Interviewer: The target is a HeH/LEM domain-containing protein from Alcaligenaceae.

Target sequence: MKILYTTKHQDIPAGLSVRNPQYFEKPEQGVKAVYVDGDYPNIVQAYQGLGVDVEVVTIGDAEQAPVDPTDMGLPALRKHLKALGIEFDPKATKDELLALLPPKE

Starting minibinder: SLANMSPAQLAERAFKDKIQRFKRTVLMMIIAKADGDTAQARQYLQQAEQLFDELMRFVRENPDYAADGRHLRRILERAREILARPRNQ

The two are predicted to dock like this:
Amino acid sequence: MKILYTTKHQDIPAGLSVRNPQYFEKPEQGVKAVYVDGDYPNIVQAYQGLGVDVEVVTIGDAEQAPVDPTDMGLPALRKHLKALGIEFDPKATKDELLALLPPKE
Amino acid sequence: SLANMSPAQLAERAFKDKIQRFKRTVLMMIIAKADGDTAQARQYLQQAEQLFDELMRFVRENPDYAADGRHLRRILERAREILARPRNQ
Repeated sequence: MKILYTTKHQDIPAGLSVRNPQYFEKPEQGVKAVYVDGDYPNIVQAYQGLGVDVEVVTIGDAEQAPVDPTDMGLPALRKHLKALGIEFDPKATKDELLALLPPKE
Repeated sequence: SLANMSPAQLAERAFKDKIQRFKRTVLMMIIAKADGDTAQARQYLQQAEQLFDELMRFVRENPDYAADGRHLRRILERAREILARPRNQ
């Protein structure tokens, strides 16, 4: 069995069993390979402790991890502004969106 | 709704769809490698590289997506590393 730990639920090939990493309790048995989408060191260490190959992948949206706003893609930047409660023009360019962000302290 | 979409909005939708195809192709490569089918994994990686080249053409024409381009490049670089690693039996 091959497990992908991700919060993404769309367009996953049938050859991977999907688990939500936010609800991880313990490693499963009979696992040949583990792919972790995101920063979940508890999952990595648990499976490595069993001698299972673990790979960290980045197939999810960038919204999960804090990133420099200048390094965000447009969809992630829009979600970031929405999460901050900042209104924006849906036609705004990235530079216009970046100008709406509060200064870093 | 499609009747009111600008060419830019249509192009952005197509870009997002191609990103999902790219990510799915990388996952298919990972599955094939883990099953020991290295030839199939190489074929999936080649397909992912073709999709990446198409995605980068869009990014070059649309500089607002430069960060998306860097993210996609990291995914491809990681995929290359995974394929290059010897299969653990």

All structures and shifts in binding discussed here come from prediction, not measurement.

Is the mutant with K to R at binder position 33 worse at binding than the starting design?

Designer: Yes, it is predicted to be worse. K33, in the binder's first helix, has no consistent partner on the target, and with arginine the binder cannot be placed reliably. The contacts don't explain the drop. The starting design remains the current lead.

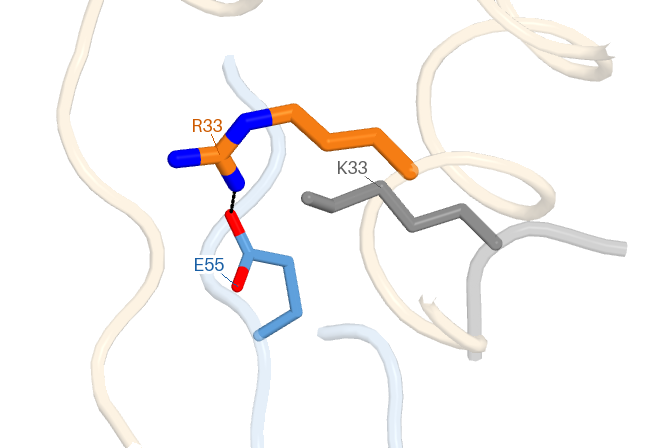
K to R at position 33 with target E55, showing the old side chain in gray, the new one in orange and the target in blue. Throughout, dashed lines are the polar contacts of just the one model drawn; the description keeps to bonds found in a majority of the models.

Interviewer: Would the mutant with D to K at position 64 outcompete the current lead for the target?

Designer: No, it is expected to lose. The binder's loop residue D64 rests against target K94, while the mutant's binding position is uncertain. Replacing a negative side chain with a positive one beside that lysine plausibly causes repulsion, so D64 stays.

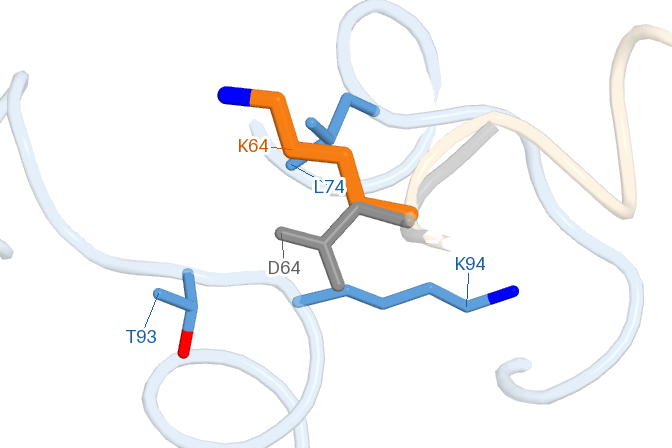
D to K at position 64, overlaid on the earlier pose, with target L74, T93 and K94.

Interviewer: Is R to E at both positions 70 and 74 likely to hurt the interaction?

Designer: Yes, the prediction is that it hurts. In the binder's third helix, R70 just grazes target D71, and R74 grazes target T58. No dependable arrangement emerges for the mutant. Glutamate near the acidic D71 could be unfavorable, but the two charge reversals can't be judged separately. Neither is kept.

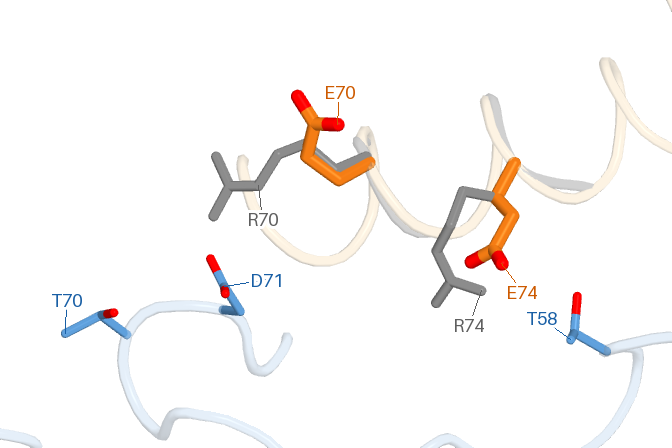
R to E at positions 70 and 74, overlaid on the earlier pose, with target T58, T70 and D71.

Interviewer: Does R to K at position 85 make binding worse?

Designer: No, predicted binding is better, and this becomes the current lead. The binder's loop residue R85 forms a salt bridge, a pairing of opposite charges, with target E55. Lysine preserves it and also packs against E55. Elsewhere, binder I82 now meets E55, and binder D64 gains a salt bridge to target K94. The slimmer lysine may let this region fit more closely.

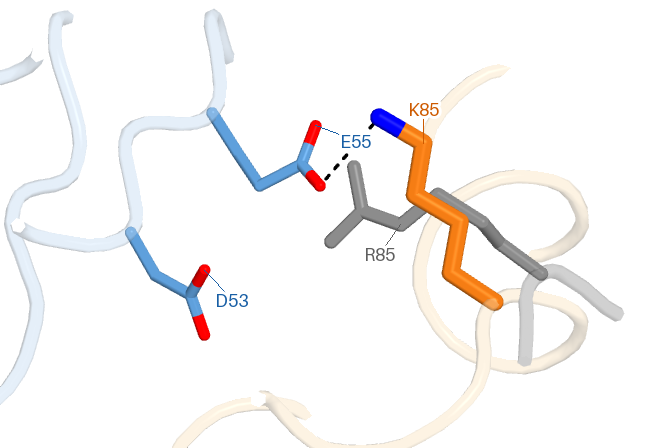
R to K at position 85, with target D53 and E55.

Interviewer: Would Q to S at position 20, together with R to H at position 24, beat the current lead?

Designer: No, it is predicted to lose by a wide margin. In the current lead's first helix, Q20 brushes target D11 and R24 lies against target P13. The mutant's contacts are unresolved. Both replacements are shorter, and histidine is mostly uncharged, so lost reach or charge may matter. Both are dropped.

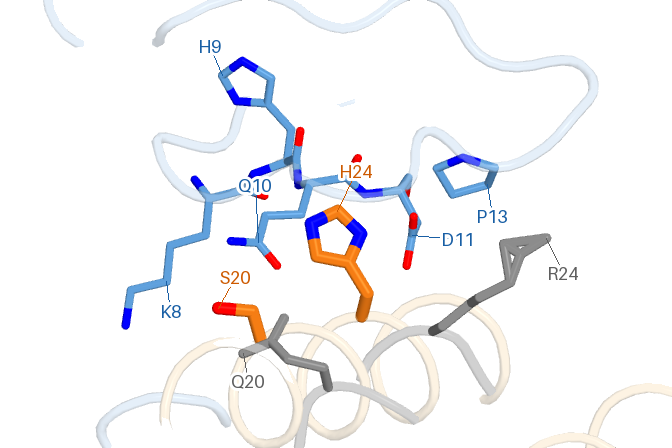
Q to S at position 20 and R to H at position 24, with target K8, D11 and P13.

Interviewer: Is Y to E at position 65 likely to harm the interaction?

Designer: Yes, the computed harm is large, so Y65 stays. This binder loop residue makes only glancing contact with target L74 and P75, and the mutant has no trustworthy placement. A charged glutamate may suit those nonpolar neighbors less than an aromatic ring does, though such light contact hardly explains so large a loss.

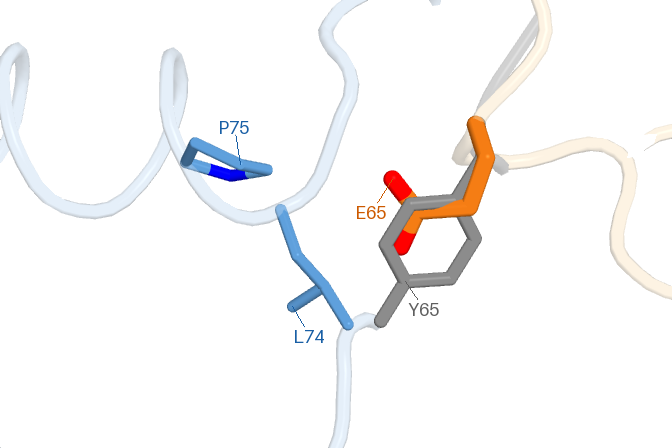
Y to E at position 65, overlaid on the earlier pose, with target L74 and P75.

Interviewer: With K85 now in the binder, is K to R at position 33 worse than the current lead?

Designer: Yes, far worse in the prediction, and it is set aside. Binder K33 still lacks a stable target contact, and the arginine mutant again has no clear binding position. The contacts offer no reason.

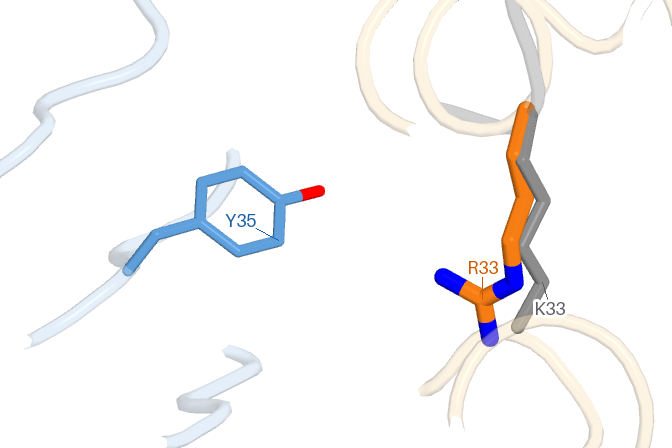
K to R at position 33, overlaid on the earlier pose, with target Y35.

Interviewer: Would L to K at position 27, plus K to Y at position 85, outcompete the current lead?

Designer: No, it is expected to fall far behind. L27, in the binder's first helix, sits against a nonpolar patch of target P13, L16 and I59, while binder K85 pairs with target E55. The mutant complex is uncertain. Putting a charge in that patch could be costly, as could removing the salt bridge. Neither change is retained.

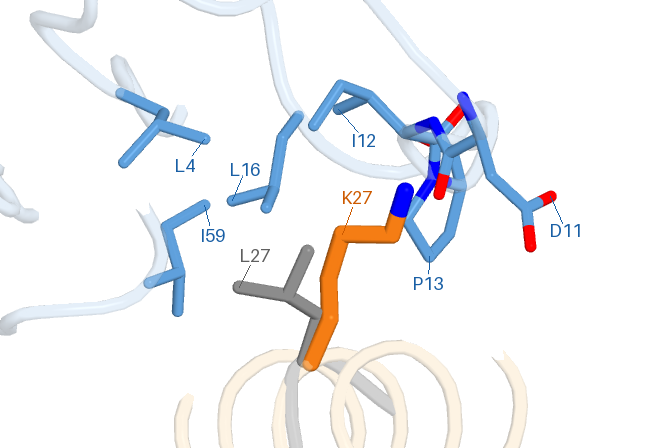
L to K at position 27, overlaid on the earlier pose, with target P13, L16 and I59.

Interviewer: Is L to Y at position 27, with N to K at position 88, likely to weaken binding?

Designer: Yes, predicted binding weakens greatly, and both are discarded. Binder L27 occupies that same patch, and the binder's loop residue N88 touches and hydrogen-bonds to target D53. The new contacts can't be assigned. Tyrosine may be too bulky, but losing the asparagine could also contribute.

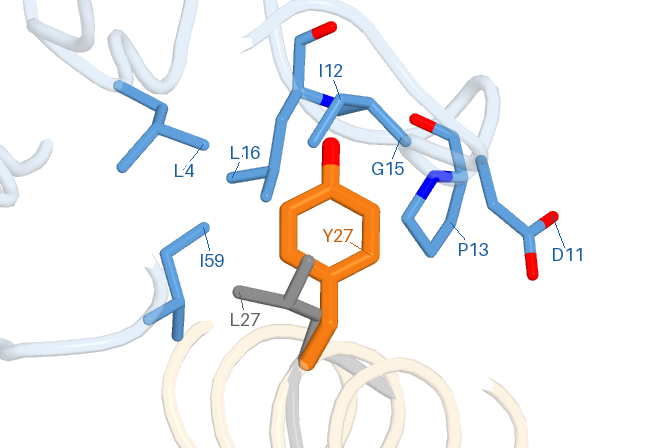
L to Y at position 27, overlaid on the earlier pose, with target P13, G15, L16 and I59.

Interviewer: Is the mutant with R to E at position 24 and R to K at position 87 a poorer binder than the current lead?

Designer: Yes, it is modelled as much poorer. Binder R24 leans on target P13, and the binder's loop residue R87 sits near the similarly charged target K32. The mutant has no reliable placement. Glutamate at 24 might repel nearby target D11, although its effect isn't isolated. Both arginines stay.

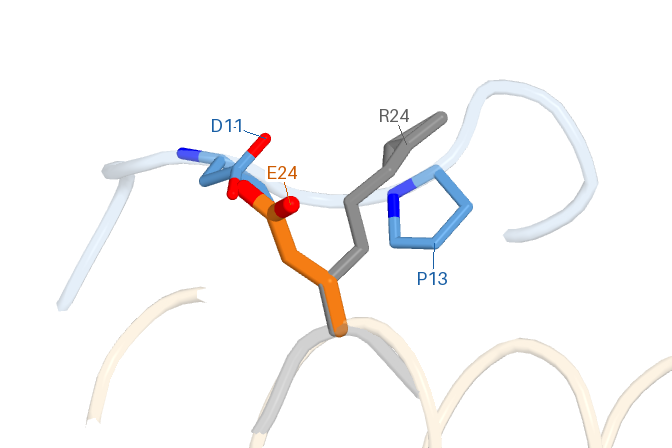
R to E at position 24, overlaid on the earlier pose, with target D11 and P13.

Interviewer: Would I to F at position 31 win against the current lead?

Designer: No, it is predicted to lose heavily and isn't kept. I31, in the binder's first helix, nestles against target P13, G15 and L16. Where phenylalanine would sit is unclear, but its rigid ring may be too large to fit against this target loop.

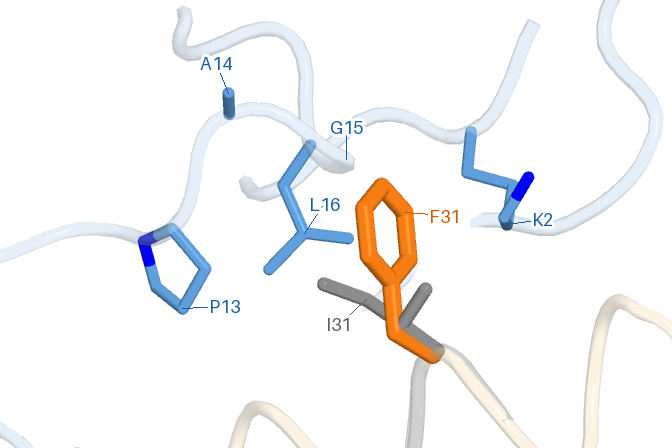
I to F at position 31, overlaid on the earlier pose, with target P13, G15 and L16.

Interviewer: Is L to I at position 27 likely to hurt the interaction?

Designer: Yes, severely, according to the prediction. Leucine contacts target P13, L16 and I59, whereas isoleucine contacts target L4 and I59. The binder shifts, losing its I31 contact with target G15, its I82 contact with target E55 and its D64 salt bridge to target K94. Isoleucine is the same size but branches nearer the backbone, which suggests that shape matters here as well as hydrophobicity. L27 stays.

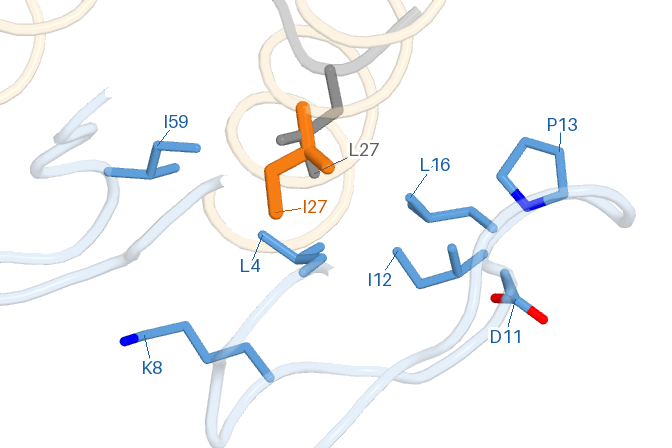
L to I at position 27, with target L4, P13, L16 and I59.

Interviewer: Does R to Y at position 24, with K to Y at position 85, bind worse than the current lead?

Designer: Yes, computed binding is far worse, so neither carries forward. Binder R24 contacts target P13 and binder K85 bridges to target E55, but the tyrosines can't be placed with confidence. Each replaces a flexible positive side chain with a neutral ring, and either could be responsible.

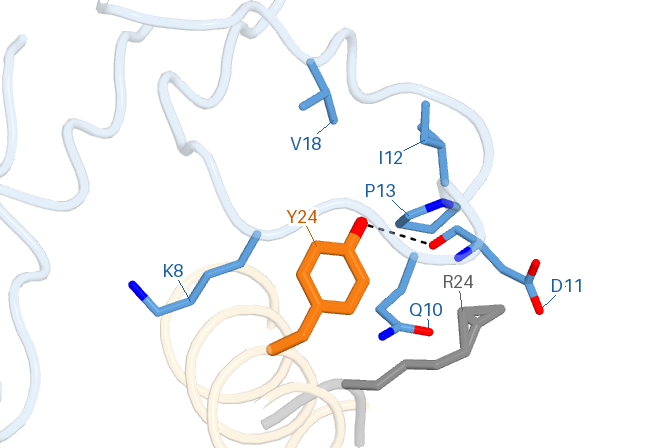
R to Y at position 24, with target K8, D11 and P13.

Interviewer: Would D to N at position 64 outcompete the current lead?

Designer: No, it is expected to lose badly, and D64 remains. That binder residue packs against target K94 and forms a salt bridge with it, while the mutant's arrangement is undetermined. Asparagine keeps roughly the shape but removes the charge. Together with the lysine mutant, this suggests that the negative charge matters.

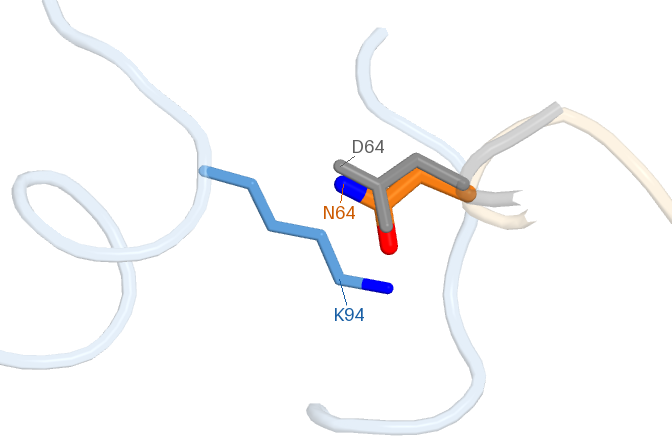
D to N at position 64, overlaid on the earlier pose, with target K94.

Interviewer: Is I to S at position 31, with K to R at position 33, likely to harm the interaction?

Designer: No, it is predicted to help, and both changes enter the current lead. Binder I31 lies against target P13, G15 and L16. Serine keeps the L16 contact and makes hydrogen bonds to target K2, including one involving backbone. Where binder K33 has no lasting partner, R33 hydrogen-bonds to target Y35 and forms salt bridges with target D53 and E55.

Binder I30 also gains contact with target L16 and a backbone hydrogen bond to target Y35. Binder A34 meets Y35 too, though binder K23 stops packing against target I59. Since arginine alone loses twice, the small serine may let the helix settle where R33 can reach its partners. No mutant isolates the serine, so the credit belongs to the pair.

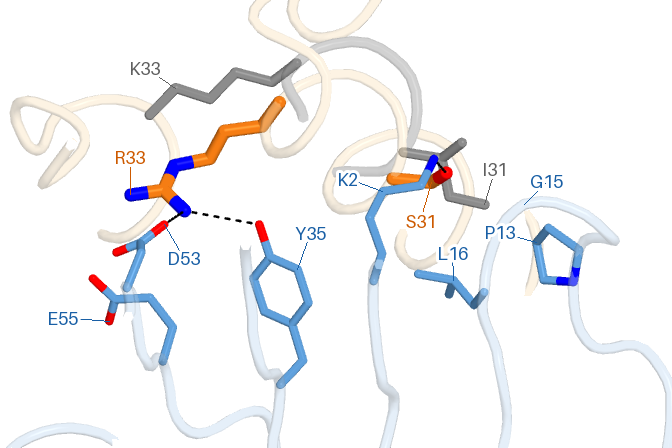
I to S at position 31 and K to R at position 33, with target K2, L16, Y35, D53 and E55.

Interviewer: Is the mutant with I to L at position 30 worse at binding than the current lead?

Designer: No, it is predicted to be better and becomes the current lead. In the binder's first helix, I30 touches target L16 and Y35. Leucine gives up L16 but retains both the packing and the backbone hydrogen bond with Y35. Binder K23 regains its packing against target I59, and binder H71 meets target T58. Meanwhile, binder L27 loses target I59, and binder R74 loses a salt bridge to target E63. Leucine generally suits helices better, which may help, but these mixed contacts give no single explanation.

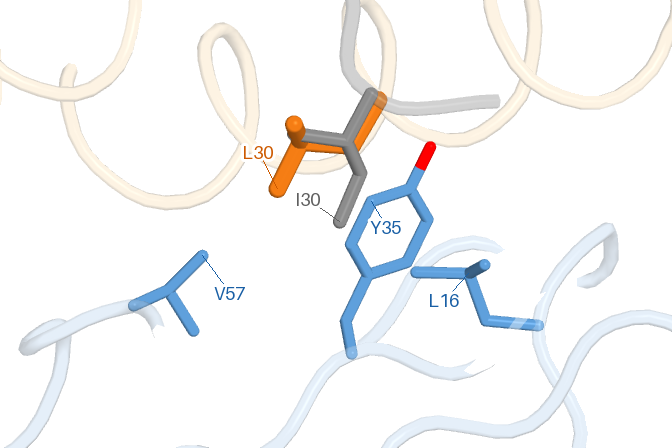
I to L at position 30, with target L16, Y35 and V57.

Interviewer: Which design ranks best overall?

Designer: The one combining I to L at position 30, I to S at position 31, K to R at position 33 and R to K at position 85. It is predicted to bind far better than the start, with a confidently modelled interface.

Its sequence is: SLANMSPAQLAERAFKDKIQRFKRTVLMMLSARADGDTAQARQYLQQAEQLFDELMRFVRENPDYAADGRHLRRILERAREILAKPRNQ

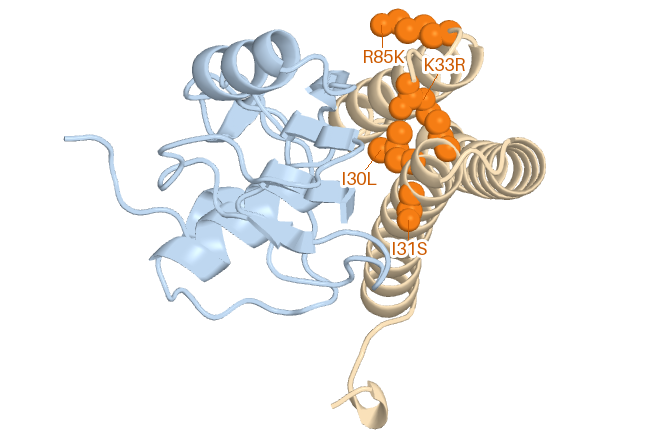
The whole final complex, with the target in pale blue, the binder in pale orange and side chains that differ from the start as orange spheres.

Interviewer: What does this target want from a binder?

Designer: The predictions favor well-shaped nonpolar side chains on the binder's first helix: L27 against target L4, P13 and L16, M28 against target P13, and L30 and A34 against target Y35. Polar contacts flank them. Binder Q20 hydrogen-bonds to target K8, K23 reaches the backbone of target I59, R24 pairs with target D11, and D35 pairs with target K2 and K32.

They also favor positive side chains facing target D53 and E55, supplied by binder R33, R78, K85 and R87. Lysine is preferred at 85, and arginine at 33 is favored only alongside the small, polar S31. On the third helix, binder H71 and I75 cover the target loop around T58 and I59.

The predictions argue against isoleucine at binder position 27 and phenylalanine at 31. Lysine or tyrosine at 27, tyrosine at 85, glutamates at 70 and 74, and replacements for R24 also look unfavorable, though that evidence comes from paired changes. Binder D64 and Y65 appear worth keeping because their replacements rank lower, even though neither is part of the final predicted interface.